# Design review: a minibinder against a Bacteroidales fumarylacetoacetase-like C-terminal domain-containing protein

Target sequence: MKVLVYGRTPDAPLSGNQRVDLMPDSAIIKDGKPFFVPPFSERWNYRVGIVARICRLGKNIGRKFAPRYVDAVGICLLTEPVDAMERAAAHNALLQAYEGAVILGDISRSEFGVAKVGDIELTLGDEIERIYDIVADASRYCTMKIGDLIVSSSIAGGTLEIGQELTGTIDGTPALTVRVR

Starting binder, 94 residues: GDPFFDDDFTDEEKRAAREAYRIIVDEYERLGGANDAFKAALLAVVKKYRPSIMRAFFGDAEDDDEFSDEEIAEHIMEMMKSPEFREELRRAAQ

Predicted complex (target, then binder):
Amino acid sequence: MKVLVYGRTPDAPLSGNQRVDLMPDSAIIKDGKPFFVPPFSERWNYRVGIVARICRLGKNIGRKFAPRYVDAVGICLLTEPVDAMERAAAHNALLQAYEGAVILGDISRSEFGVAKVGDIELTLGDEIERIYDIVADASRYCTMKIGDLIVSSSIAGGTLEIGQELTGTIDGTPALTVRVR
Amino acid sequence: GDPFFDDDFTDEEKRAAREAYRIIVDEYERLGGANDAFKAALLAVVKKYRPSIMRAFFGDAEDDDEFSDEEIAEHIMEMMKSPEFREELRRAAQ
Repeated sequence: MKVLVYGRTPDAPLSGNQRVDLMPDSAIIKDGKPFFVPPFSERWNYRVGIVARICRLGKNIGRKFAPRYVDAVGICLLTEPVDAMERAAAHNALLQAYEGAVILGDISRSEFGVAKVGDIELTLGDEIERIYDIVADASRYCTMKIGDLIVSSSIAGGTLEIGQELTGTIDGTPALTVRVR
Repeated sequence: GDPFFDDDFTDEEKRAAREAYRIIVDEYERLGGANDAFKAALLAVVKKYRPSIMRAFFGDAEDDDEFSDEEIAEHIMEMMKSPEFREELRRAAQ
């Protein structure tokens, strides 16, 4: 199982123009588990993302069929090692491969209206079409397999501080809790 | 789980789906790949086995007309260009 995270570059086409991070399944921590801050970076941020689960084997998926490949949606936090990323001379995939790079919220729903993390608000209606675009795009490069996660990252986020507790809701119901340690 | 069958398939539905998969695989090999001749053969399979194909490939439990037979055939044809997809389809056909 793999995680594909599409960044969000304003005013750029999806295909070939977005930062895409491929993360191992070991980079996921589940809702309710603590995030232990790795020692290789001192400053940490997070971004909020809409996550979708792939439910079928597919390759070269036509855009009109993409909705059939997603059976669950939710939210996640994408952590970022700020000073480690600033020091890197080139793109370093290991900086998104550590345990806790993706903090996965509740992903038991097929839909939702509104997700909130602090002051950040995301609506599924605004994000779901981008999720389907990502499914079609990513499937041109690699096989989509059952259980794979697709993330549409937002540019919205905040800082991570040791001792902090981050919570997220979906339609007013708790969906994500993480303590930073 | 099986990439082409869900828990709700009856034994008869599984047999119908496997028959369709076998024809698709055999025609792909006989016709030498994802060419115009294969597309025509695939369309015929889609028309004959549409309910089984919709359930197996797209999870559709209802007979709907969201996609034409031609659109479904083109979608499957694009997936057949993938060796990994072909191998999974061969396994499902057995």

The target site combines a helix bearing K64, F65, R68 and Y69, a loop from R56 to G62, and a second loop around T143 and K145. It offers positive charges, hydrophobic side chains and exposed backbone.

Every structure and binding outcome here is computed, not measured. Each round edits the incumbent, the best design so far. Residues belong to the binder unless marked as the target's.

## Round 1: F58->Q/F67->V

F58, on helix 2, rests against target F65 and R68, and loop residue F67 against target K64 and F65. Our calculations indicate that the pair strongly disfavors complex formation, so the start remains the incumbent.

Q58 keeps both neighbors, but V67 loses target K64, and E66 loses its salt bridge to target R68. Like charges also approach: D6 nears target D71, and R55 nears target R56. Less aromatic cover for target F65 plausibly contributes.

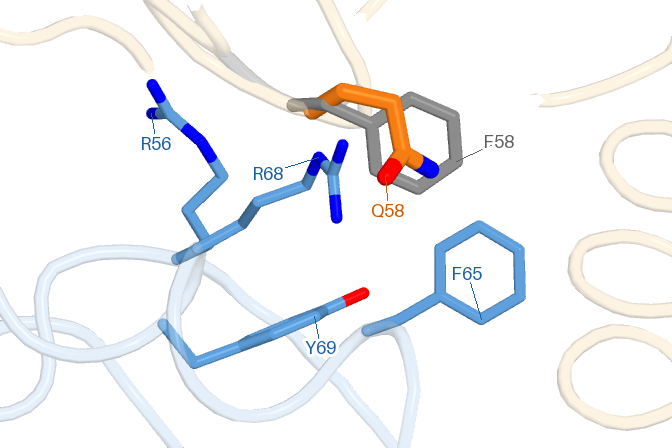
F58->Q beside target R56, F65, R68 and Y69, with the old side chain gray, the new one orange and target residues blue. These views use one predicted model apiece and draw its polar contacts as dashes; the text goes by what most predictions agree on, which may be fewer bonds.

## Round 2: E66->N/H75->Q

Loop residue E66 forms a salt bridge with target R68. H75, on helix 3, touches target I61, F65 and Y69, hydrogen-bonding to the last. The model suggests that these edits leave affinity higher than before, and both carry forward.

N66 makes a backbone hydrogen bond with target K64. Q75 keeps target I61 and F65 and bonds to the backbone of target N60 and G62, which its flexible amide probably suits. Elsewhere, F58 gains target Y69 and G59 bonds to target R68, while E84 leaves target T143. Neither edit can take sole credit.

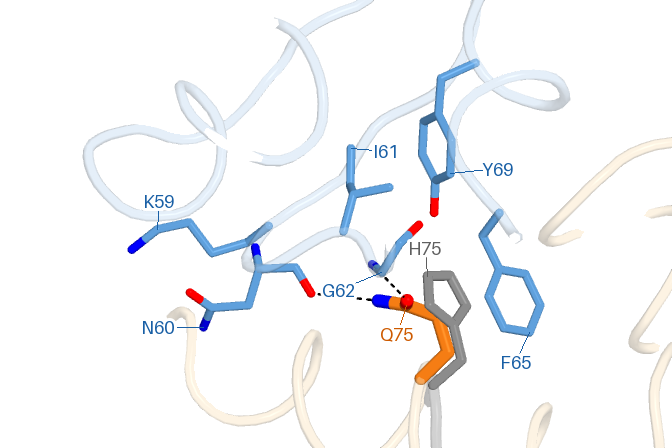
H75->Q among target N60, I61, G62, F65 and Y69.

## Round 3: F58->I/D63->S/S82->D/E88->D

F58 contacts target F65, R68 and Y69. In the loops, D63 pairs with target R68, and S82 meets target K59 and T143. E88, on helix 4, touches target L57. The set leaves a much weaker predicted binder and is dropped.

No reliable pose emerges. Losing an aromatic ring and a salt bridge together is one possible cause.

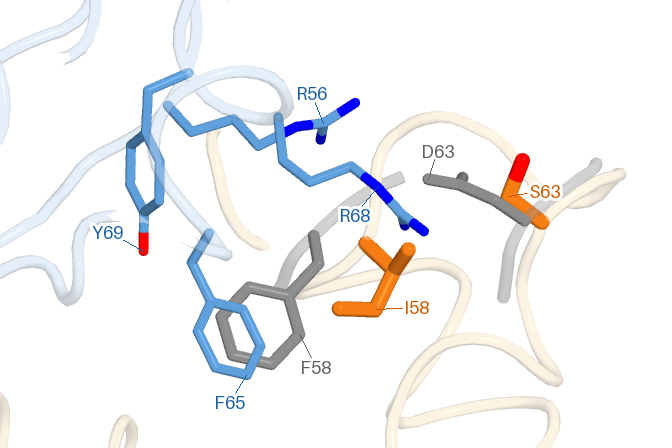
F58->I/D63->S laid onto the incumbent's pose, near target F65, R68 and Y69.

## Round 4: A56->S/A61->L/E78->V/S82->V

A56 on helix 2 grazes target R56, and loop residue A61 grazes target R68. E78 on helix 3 lies against target N60, while S82 touches target K59 and bonds to target T143. I'd call this set a heavy loser for predicted binding; the incumbent stays.

L61 now leans on target R68 and both valines retain packing, but V82 has no hydroxyl for target T143. Q75 loses target N60 and I61, and F58 loses target Y69. These losses may outweigh the added packing.

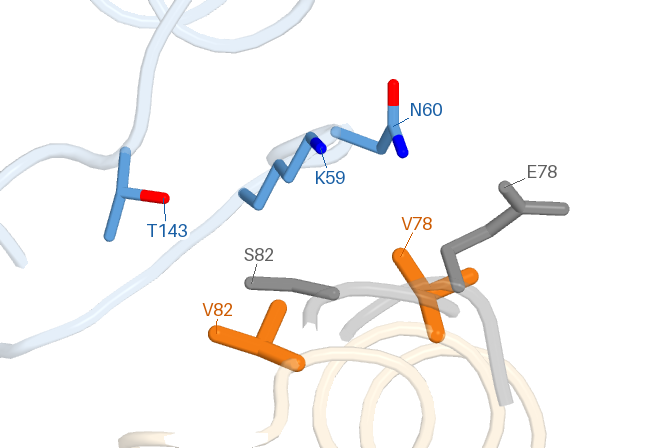
E78->V/S82->V with target K59, N60 and T143.

## Round 5: G59->Q/D63->T/F67->M/E88->D

Loop residues G59 and D63 hold target R68 by a backbone hydrogen bond and a salt bridge. F67 covers target K64 and F65, and E88 meets target L57. This variant is predicted to bind far worse and is set aside.

Its placement is uncertain, but disturbing two partners of target R68 could loosen the loop's grip.

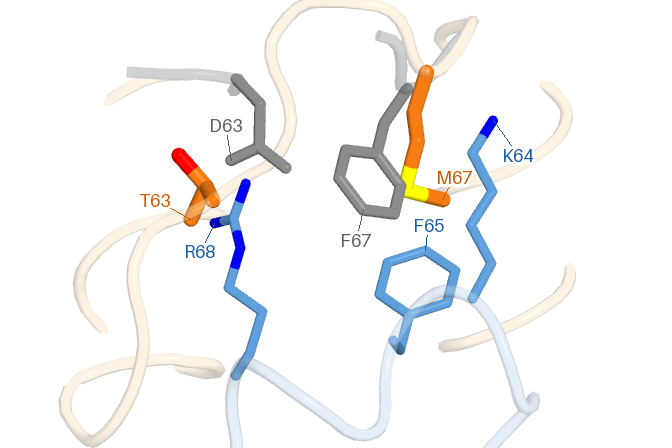
D63->T/F67->M laid onto the incumbent's pose, beside target K64, F65 and R68.

## Round 6: F58->Q/E84->P

F58 sits against target F65, R68 and Y69, while E84 on helix 4 forms a salt bridge with target K145. Our calculations indicate that the pair sharply disfavors complex formation, so neither edit is kept.

There is no dependable structure to inspect. Glutamine lacks the ring, and proline lacks the charge and restricts the backbone; either could be responsible.

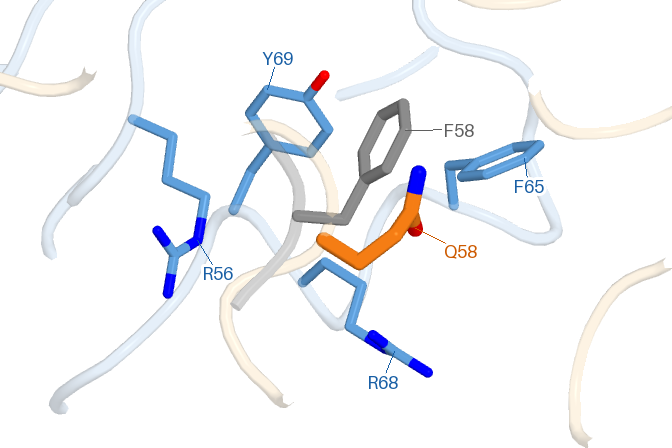
F58->Q laid onto the incumbent's pose, with target F65, R68 and Y69.

## Round 7: N66->Y/F67->L/E71->K/F85->A

N66, F67 and helix 3's E71 all contact target K64, the last through a salt bridge. F67 and E71 also touch target F65, and F85 on helix 4 rests on target L57. The model suggests that affinity ends up far lower, and the incumbent stands.

The binding geometry is unresolved. K71 would put a positive charge beside target K64, and A85 would cover less of target L57, but their effects cannot be separated from the other edits.

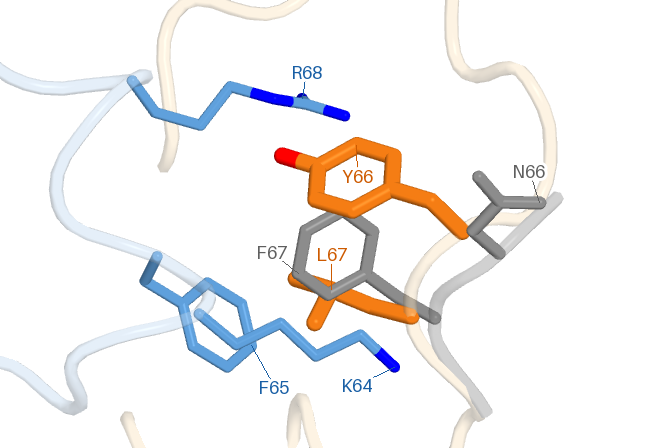
N66->Y/F67->L laid onto the incumbent's pose, near target K64, F65 and R68.

## Round 8: F57->M/M79->Q

F57 on helix 2 only brushes target R56 and Y69. M79 on helix 3 has similarly faint contact with target L57, G58, K59 and Y69. The pair leaves a stronger predicted binder, which becomes the incumbent.

M57 remains peripheral, whereas Q79 hydrogen-bonds to target Y69 and the backbone of target K59. E78 and E84 give up some packing. The new amide bonds are the likelier explanation, though Q79 is not tested alone.

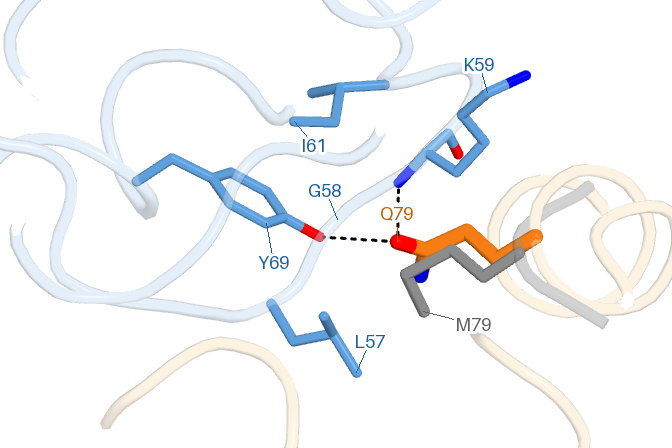
M79->Q among target L57, G58, K59 and Y69.

## Round 9: P51->K/F85->Y

P51 on helix 2 has no consistent target contact, and F85 lies on target L57. I'd call the pair about neutral for predicted binding, and the incumbent is unchanged.

K51 finds no lasting partner, while Y85 still meets target L57, presumably because tyrosine preserves the ring.

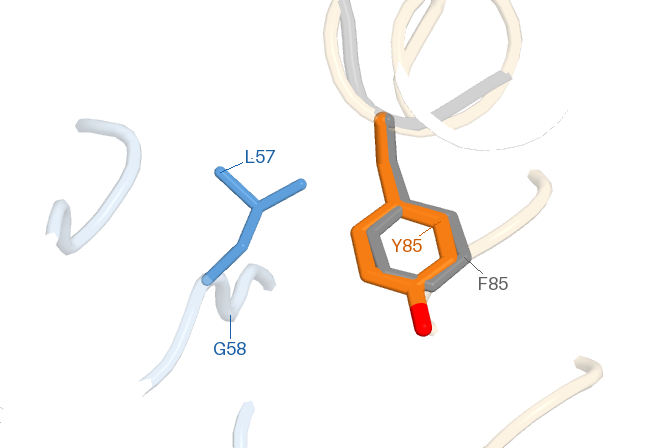
F85->Y beside target L57 and G58.

## Round 10: A56->V/M57->A/E84->K/E88->R

A56 and M57 skim target R56, with M57 also near target Y69. E84 engages target T143 and K145, and E88 touches target L57. This variant is expected to bind much worse and is discarded.

The model cannot place it reliably. Turning two acids into bases near target K145 plausibly replaces attraction with repulsion.

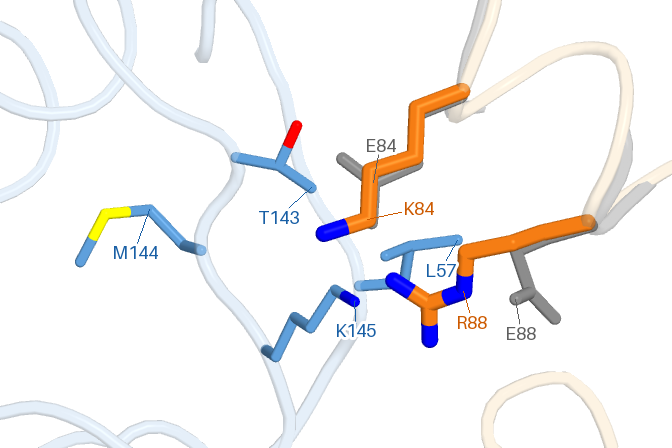
E84->K/E88->R laid onto the incumbent's pose, with target L57, T143 and K145.

## Round 11: G59->L/E88->P

G59 makes a backbone hydrogen bond with target R68, and E88 leans on target L57. Our calculations indicate that these edits heavily disfavor complex formation; neither carries forward.

The contacts are too uncertain to explain this. Leucine may resist a loop shape open to glycine, and proline may disrupt helix 4.

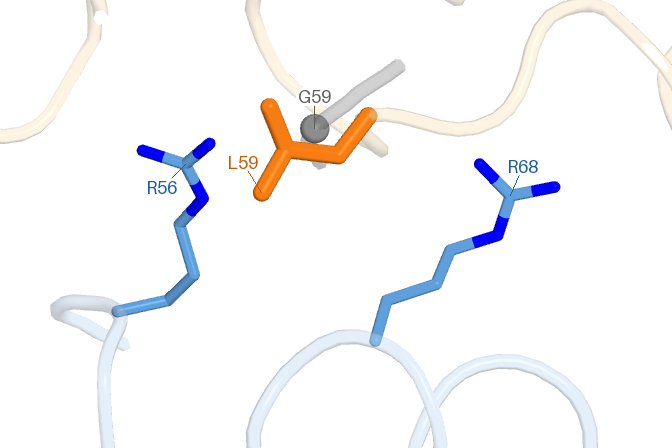
G59->L near target R56 and R68.

## Round 12: G59->F/E71->D

G59 bonds to target R68, while E71 lies along target K64 and pairs with its charge. The model suggests that the edits leave affinity much lower, so the incumbent remains.

No trustworthy pose results. Phenylalanine could crowd the loop, and aspartate keeps the charge but may lack the reach.

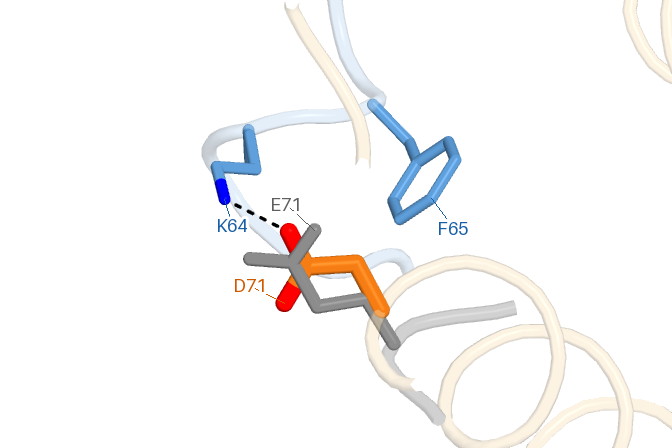
E71->D beside target K64 and F65.

## Round 13: F58->Q/N66->D/F67->D/E78->S

F58 and F67 both rest on target F65. N66 and E78 make backbone hydrogen bonds with target K64 and N60, respectively. The set leaves a far weaker binder in the model and is dropped.

Its pose is undetermined, but making both rings polar probably strips the hydrophobic cover from target F65.

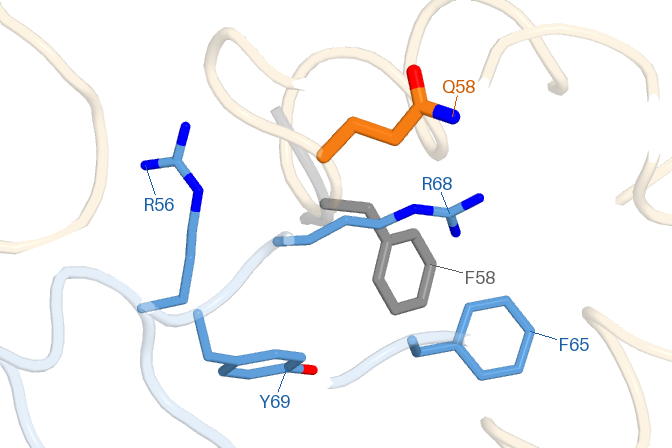
F58->Q with target R56, F65, R68 and Y69.

## Round 14: M57->R/D64->H

M57 lightly touches target R56 and Y69, and loop residue D64 forms a salt bridge with target R68. This variant is predicted to bind far worse and is not kept.

R57 grazes target R56 and L57, and H64 offers target R68 only a hydrogen bond. P3, F58 and G59 lose contacts with target L57, Y69 and R68, respectively. A less negative binder likely suits this basic patch poorly.

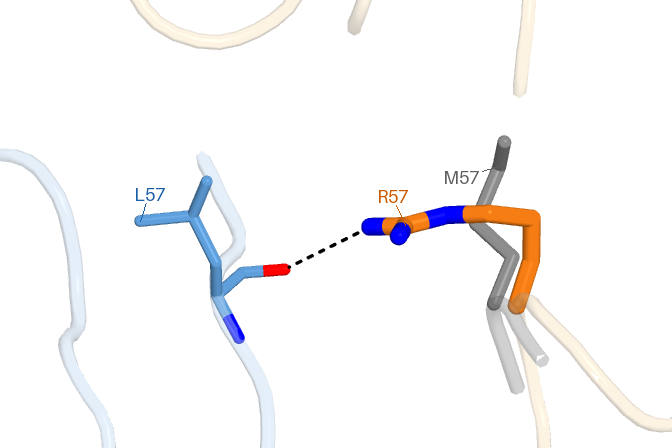
M57->R beside target L57.

## Round 15: G1->S/A56->G/E78->G/F85->Y

N-terminal G1 has no regular partner, and A56 brushes target R56. E78 makes a backbone hydrogen bond with target N60, and F85 rests on target L57. I'd call this set a winner for predicted binding, and all four edits carry forward.

S1 grazes target I146, and the other three keep their contacts. S82 bonds to target T143, and Q79 trades its bond to target K59 for packing against target G58 and K59. P3 loses target L57.

Since Y85 changes little in round 9, the glycines may be helping, perhaps by allowing a closer fit. The contacts do not settle this.

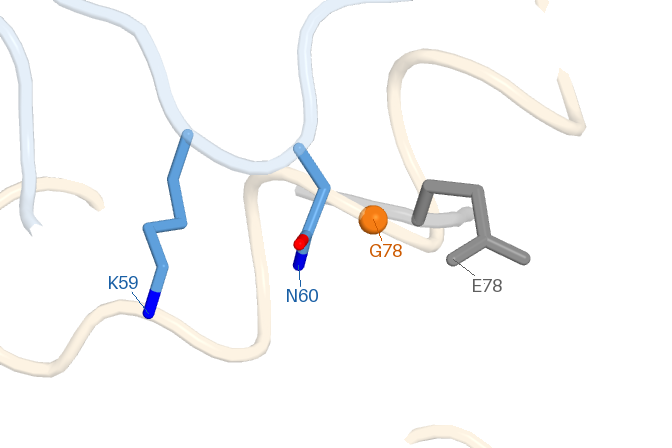
E78->G beside target K59 and N60.

## The resulting design

The best design comes from round 15 and carries G1->S/A56->G/F57->M/E66->N/H75->Q/E78->G/M79->Q/F85->Y. It is predicted to bind far better than the start, with a confidently modelled interface.

Final sequence: SDPFFDDDFTDEEKRAAREAYRIIVDEYERLGGANDAFKAALLAVVKKYRPSIMRGMFGDAEDDDNFSDEEIAEQIMGQMKSPEYREELRRAAQ

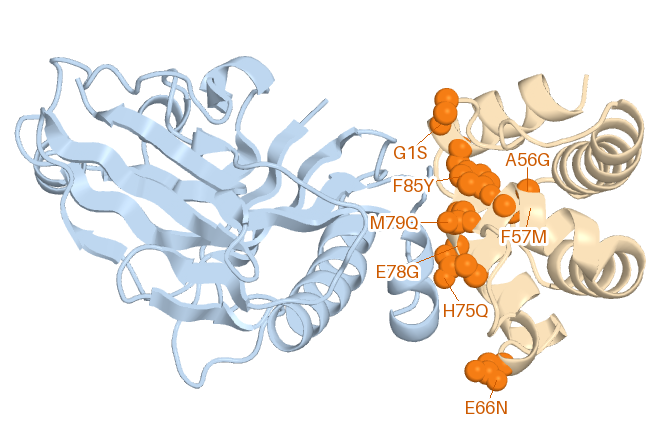
The whole final complex, with the target pale blue, the binder pale orange and side chains that differ from the start as orange spheres.

## What this target wants

Every round combines edits, so preferences at single positions are inferences. The predictions favor aromatic F58 and F67 against target F65, and phenylalanine or tyrosine at 85 against target L57. They favor glutamines at 75 and 79 along the target's G58–G62 loop, and a serine hydroxyl at 82 for target T143.

They also favor acids facing the basic residues: D63 and D64 at target R68, E71 at target K64, and E84 at target K145. Positions 66 and 78 can give up their charge and still make backbone hydrogen bonds.

For predicted affinity, avoid replacing the rings at 58 and 67, enlarging G59, putting proline in helix 4, or removing or reversing the charges at 63, 64, 71 and 84.